# Tuning a minibinder against an MpsC domain protein

Target sequence: MKREIKKVAKMVDEITTFFLEFQAQEVKVNIFTYKDRIVITASAKKLKKSEKAVRRLKQYLSYPRAHEMEEYYWALTGESECEEGLAIVGTMVDEASIDYDDEHIDIHLTRLIGKR

Starting binder, 66 residues: DVTVEIVIDADGRASVTTTDDPGDPDEFRFTLTIRLLGDVSDEERDRRHRIASSLARREALEALLQ

The target is a Na+-translocating membrane potential-generating system MpsC domain-containing protein from unclassified Candidatus Epulonipiscium, or possibly one domain of it. The site combines a strand edge, Q25 to Y34, with a helix face running from I5 to E21. The binder pairs its third strand with that edge through backbone hydrogen bonds and lays its own helix along the target's.

All structures and changes in binding here are computed, not measured. Each candidate is built on the current lead, initially the starting binder, and compared with it.

## 1. R57->F

R57->F yields a binder predicted to grip the target about as firmly as the current lead does. In the binder's helix, R57 forms a salt bridge with target D13 but also sits near the like charge of target K10. Phenylalanine removes both effects and rests against target A9, K10 and D13, so the losses and gains may cancel. R57 stays.

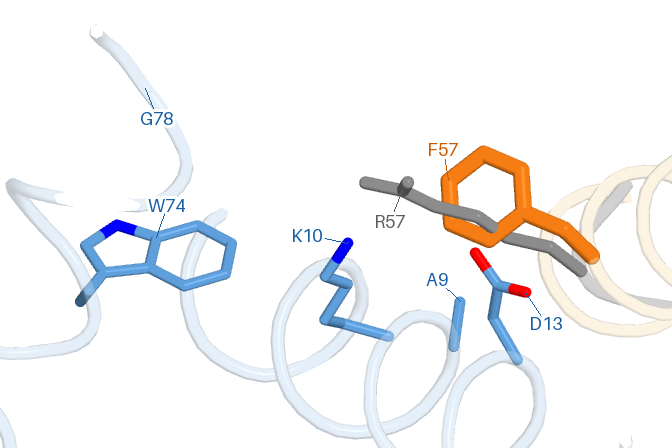
R57->F beside target A9, K10 and D13, with the old side chain gray, the new one orange and target residues blue. Each close-up shows one of several predicted models, with close polar atoms joined by dashes; the discussion ignores those that don't recur across predictions.

## 2. R29->M and L32->Y

The modelled interaction of the R29->M, L32->Y variant loses a great deal of strength against the current lead. Both changes are in the pairing strand. M29 touches target F32 as arginine did. Y32 keeps the backbone bond to target V29 and adds contacts with target V12, V29 and T16, but binder I34 and L36 lose their packing on the target helix. The ring may crowd the interface, though the changes are not tested separately. Neither is kept.

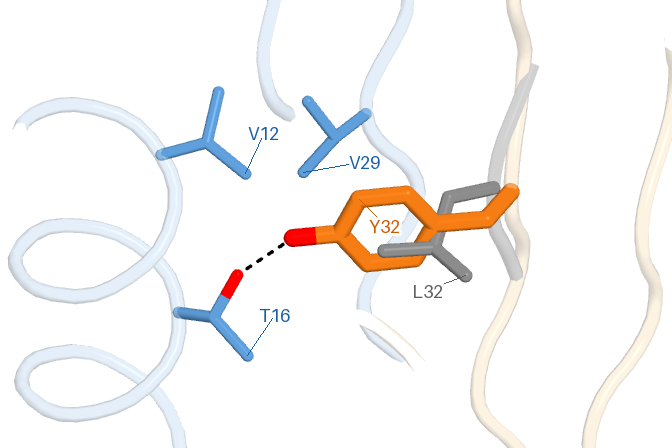
L32->Y with target V12, T16 and V29.

## 3. L32->V

With L32->V, the binder is expected to bind more tightly. Valine retains the backbone bond to target V29 and also packs against that residue. Elsewhere, binder T31 meets target K28, and binder R50 gains a salt bridge to target D13. A short, beta-branched side chain suits a strand and probably lets this one seat better. This becomes the current lead.

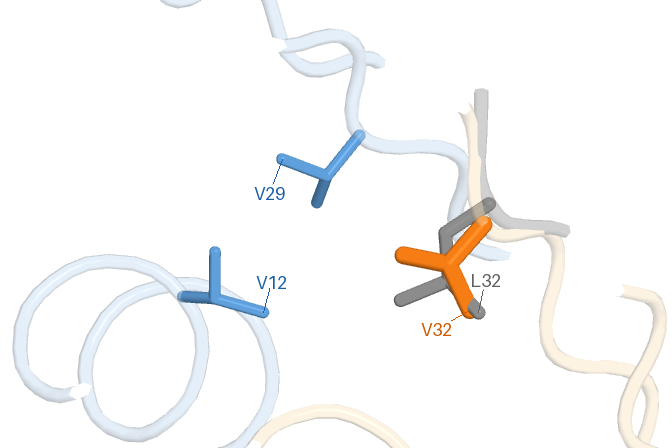
L32->V with target V12 and V29.

## 4. L37->I

Model output for L37->I shows essentially unaltered binding. Neither side chain makes a lasting contact with the target from this strand position, which likely explains the indifference. L37 stays.

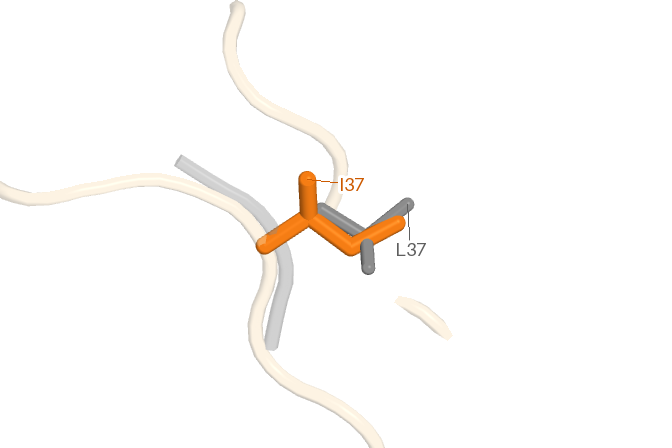
L37->I, with no target residue near enough to draw.

## 5. I34->V and H49->T

One would expect the I34->V, H49->T variant to bind more tightly than the current lead. On the strand, V34 keeps isoleucine's contact with target T16 and backbone bond to V27, but no longer reaches L20. On the helix, T49 gives up histidine's hydrogen bond to the target L20 backbone and packs against T17 and L20.

Binder R45 now bonds to the backbone of target L20 and A24, perhaps using freed space, while binder R50 loses its salt bridge. This comparison cannot divide the credit, and both changes are carried forward.

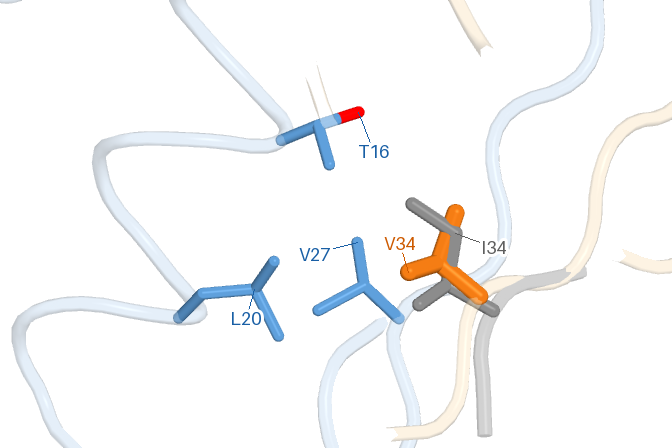
I34->V with target T16, L20 and V27.

## 6. R45->V and L64->A

Predicted binding strength for the R45->V, L64->A variant is far lower than for the current lead. The changes lie toward opposite ends of the binder's helix. V45 still touches target Q23 but cannot supply arginine's hydrogen bonds to Q23 and the backbone of L20 and A24. L64 lies against target I5, V8 and I31, whereas alanine reaches only I5. Either loss could be responsible, and both changes are dropped.

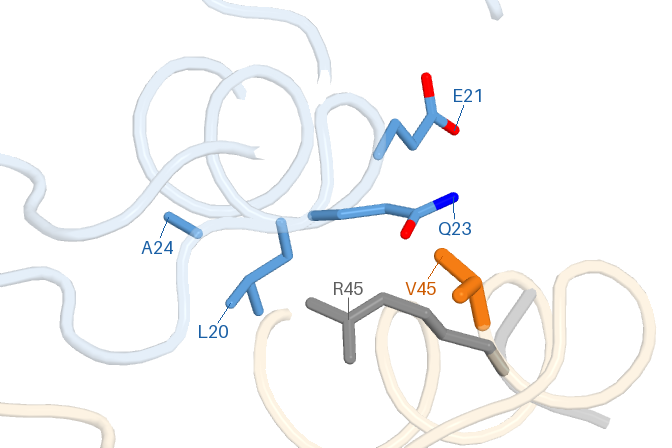
R45->V with target L20, E21, Q23 and A24.

## 7. F30->Q

F30->Q yields a binder predicted to grip less firmly than the current lead. Glutamine preserves this strand position's packing and backbone bond with target I31, but binder V32 loses its packing on target V29, and binder L64 on I31. A flexible, polar side chain probably supports this hydrophobic cluster poorly. F30 stays.

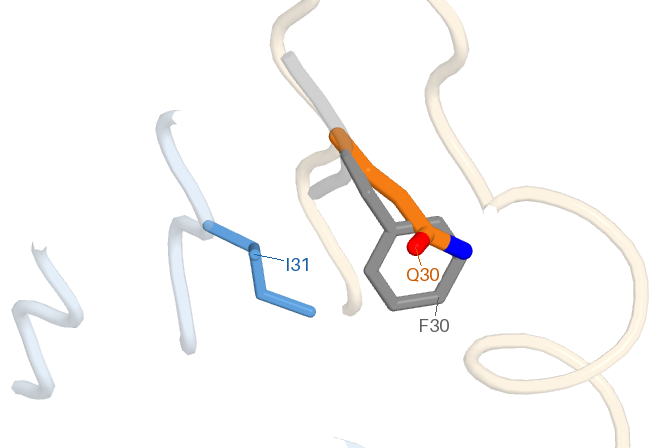
F30->Q with target I31.

## 8. L36->Y

The computed interaction of the L36->Y variant is much weaker than the current lead's. Tyrosine touches target L20, as leucine does, and adds a backbone bond to target Q25. However, binder V34 leaves target T16, and binder R45 and S53 lose bonds to the backbone of target A24 and T17. The larger ring seems to displace its neighbours, and L36 stays.

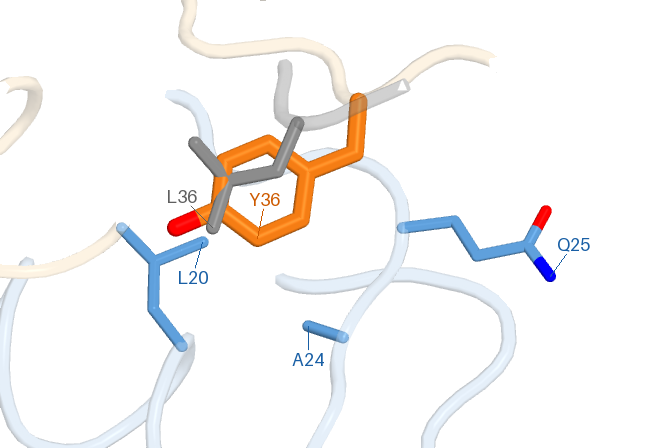
L36->Y with target L20, A24 and Q25.

## 9. L36->A

With L36->A, the binder is expected to bind less tightly. Alanine also gains the backbone bond to target Q25, but loses the packing on L20. The bonds from binder R45 and S53 to the target backbone disappear too. With both a larger and a smaller residue faring worse, leucine appears well sized for this spot and is retained.

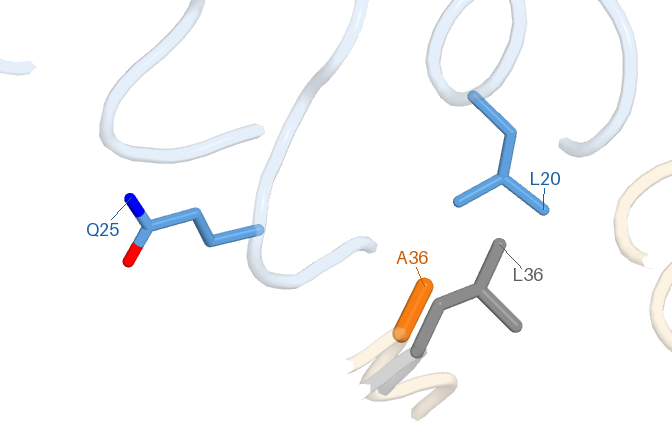
L36->A with target L20 and Q25.

## 10. A56->E

The model gives severely impaired binding for A56->E. In the binder's helix, A56 only grazes target V12 and T16. The variant has no reliable predicted pose, so its contacts are unknown. Plausibly, a longer, charged side chain cannot be accommodated where the helices approach closely. A56 stays.

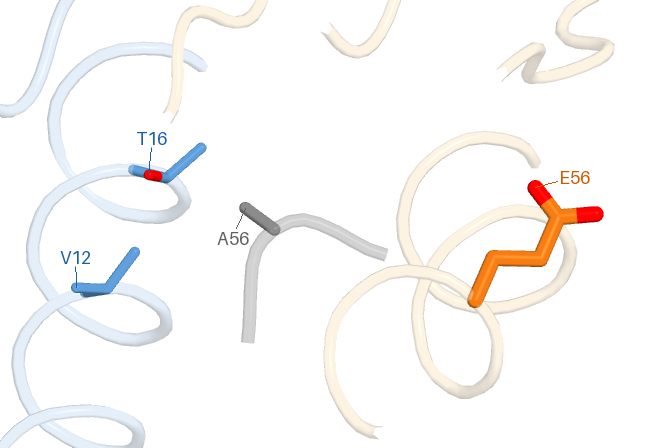
A56->E laid onto the current lead's pose, with target V12 and T16.

## 11. R57->Q

One would expect the R57->Q variant to bind about as tightly as the current lead. Glutamine still packs on target A9 and D13. It gives up the D13 salt bridge and bonds to the backbone of target G78 and S80, but escapes the like charge of K10. Binder R50 picks up a bridge to D13, which may compensate. The change is not kept.

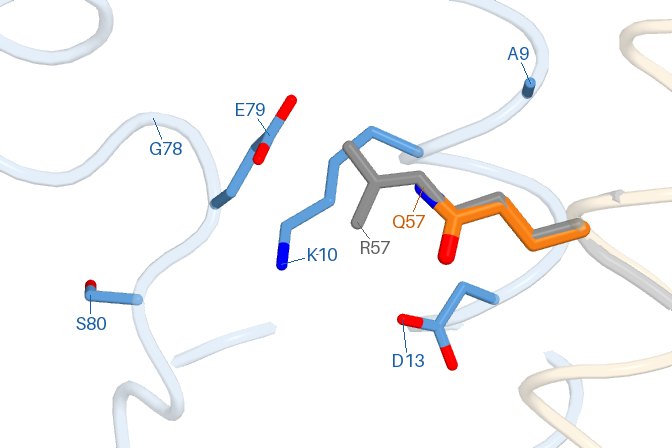
R57->Q with target A9, K10, D13, G78 and S80.

## 12. A56->Y

Binding for the A56->Y variant is predicted to be far weaker than for the current lead. Tyrosine makes more contacts than alanine, packing on target V12, D13 and T16 and bonding to the backbone of V12 and D13. Yet binder V34, L36 and R45 all lose contacts with target T16 or L20. Together with the glutamate result, this suggests that bulk here wedges the helices apart. Alanine remains.

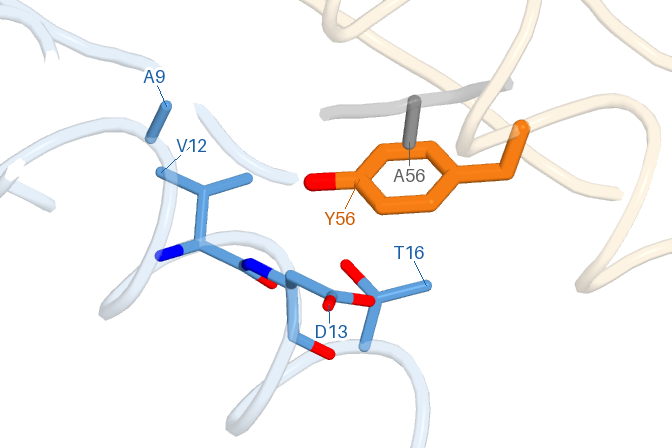
A56->Y with target A9, V12, D13 and T16.

## 13. V34->I

V34->I yields a binder whose predicted grip is about as firm as the current lead's. Isoleucine regains target L20 while keeping the contacts with T16 and V27. Since undoing this half of candidate 5 costs nothing evident, H49->T probably supplied that gain. V34 stays.

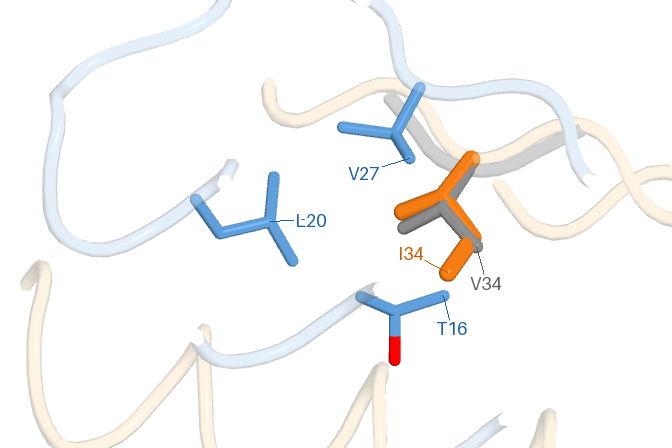
V34->I with target T16, L20 and V27.

## 14. F30->V and L61->E

The modelled interaction of the F30->V, L61->E variant roughly keeps the strength of the current lead. V30 maintains the packing and backbone bond with target I31. In the helix, E61 trades leucine's packing on target I5, K6 and A9 for a salt bridge to K6. Each change may be harmless, or one may offset the other. Binder V32 loses its packing on target V29, as in candidate 7, so that loss alone does not explain glutamine's result. Neither change is kept.

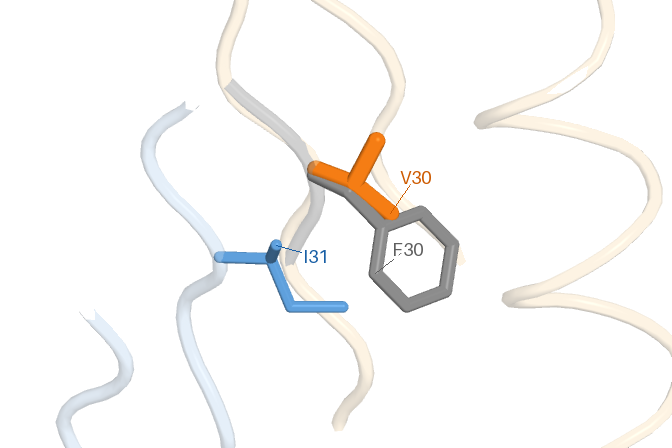
F30->V with target I31.

## 15. F28->L

With F28->L, the binder is expected to bind more tightly. This residue sits in the loop entering the pairing strand. F28 makes a backbone bond to target T33, whereas L28 packs on target F32. Binder E27 takes over the T33 bond, and binder R29 exchanges its packing on F32 for a backbone bond to target I31. The loop appears to rearrange and improve the strand pairing. This becomes the current lead.

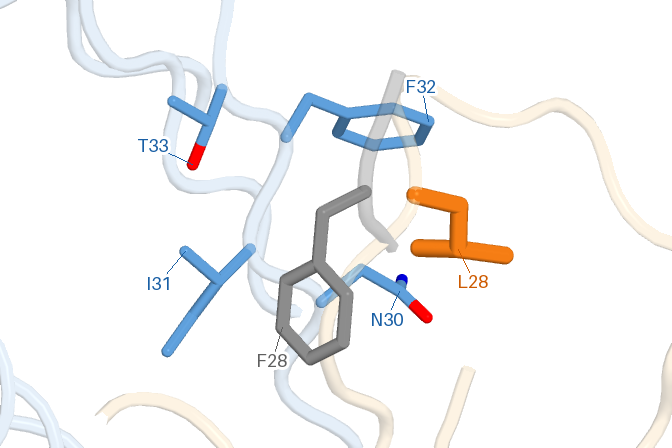
F28->L with target N30, I31, F32 and T33.

## 16. A60->E and L61->D

Model output for A60->E with L61->D indicates heavily impaired binding. In the current lead's helix, A60 rests on target A9 and V12, and L61 on target I5, K6 and A9. No dependable pose emerges for the variant. Adjacent acids probably suit this largely nonpolar patch badly. Candidate 14 tolerated an acid at 61, which casts suspicion on E60, but aspartate is shorter and less helix-friendly than glutamate. Both changes are dropped.

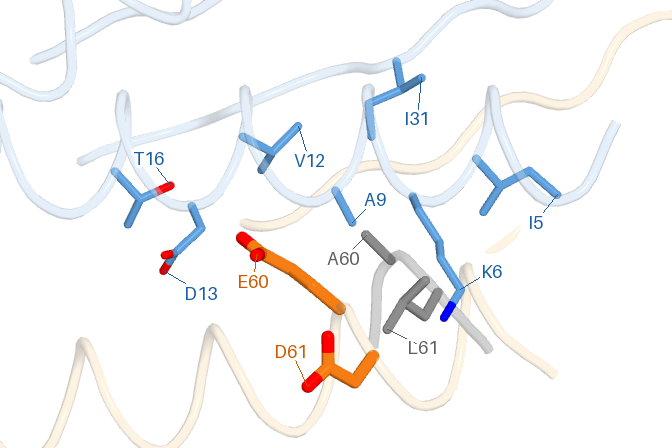
A60->E and L61->D with target I5, K6, A9 and V12.

## 17. F30->Y and R57->H

One would expect the F30->Y, R57->H variant to bind about as tightly as the current lead. Y30 keeps the contacts with target I31 and also reaches V12. H57 packs on target A9 and D13, replacing the salt bridge with a hydrogen bond to D13. Both substitutes preserve much of the original role, and neither is carried forward.

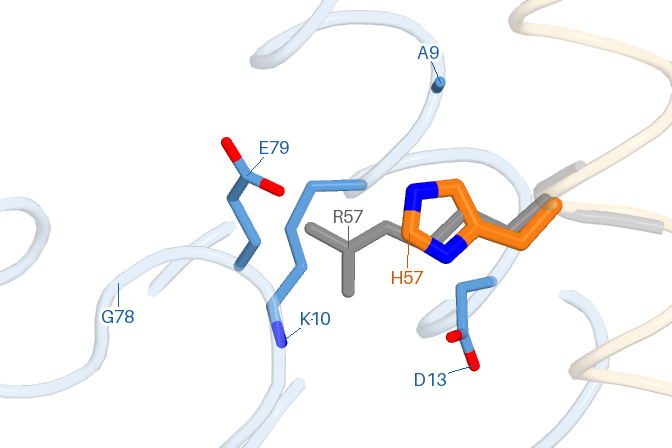
R57->H with target A9, K10, D13 and G78.

## The resulting design

The best design is candidate 15: DVTVEIVIDADGRASVTTTDDPGDPDELRFTVTVRLLGDVSDEERDRRTRIASSLARREALEALLQ

It carries F28->L, L32->V, I34->V and H49->T. Its predicted binding is far stronger than the starting binder's, and the interface is modelled with confidence.

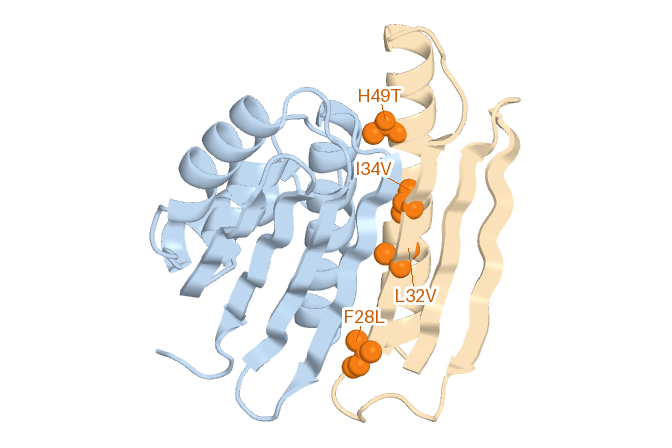
The final complex, with the target pale blue, the binder pale orange and side chains that differ from the start as orange spheres.

## What this target wants

The predictions favor a binder strand paired with target V27 to T33 and lined with well-fitting hydrophobic side chains. On the binder, that means leucine at loop position 28, valine at 32, valine or isoleucine at 34, and leucine at 36 against target L20. Position 30 suits phenylalanine, and accepts valine or tyrosine in the combinations tried.

Along the binder's helix, they favor compact residues facing the target: threonine at 49 and alanine at 56 and, less certainly, 60. R45, bonding to the target backbone, and L64, covering a hydrophobic patch, are worth keeping, although they were only replaced together. Position 57 accepts varied chemistry despite its salt bridge.

The predictions argue against bulk or charge at 56, tyrosine or alanine at 36, glutamine at 30, paired acids at 60 and 61, and probably a large ring at 32. Extra contacts at one position appear to be worth little when they unseat the neighbouring residues.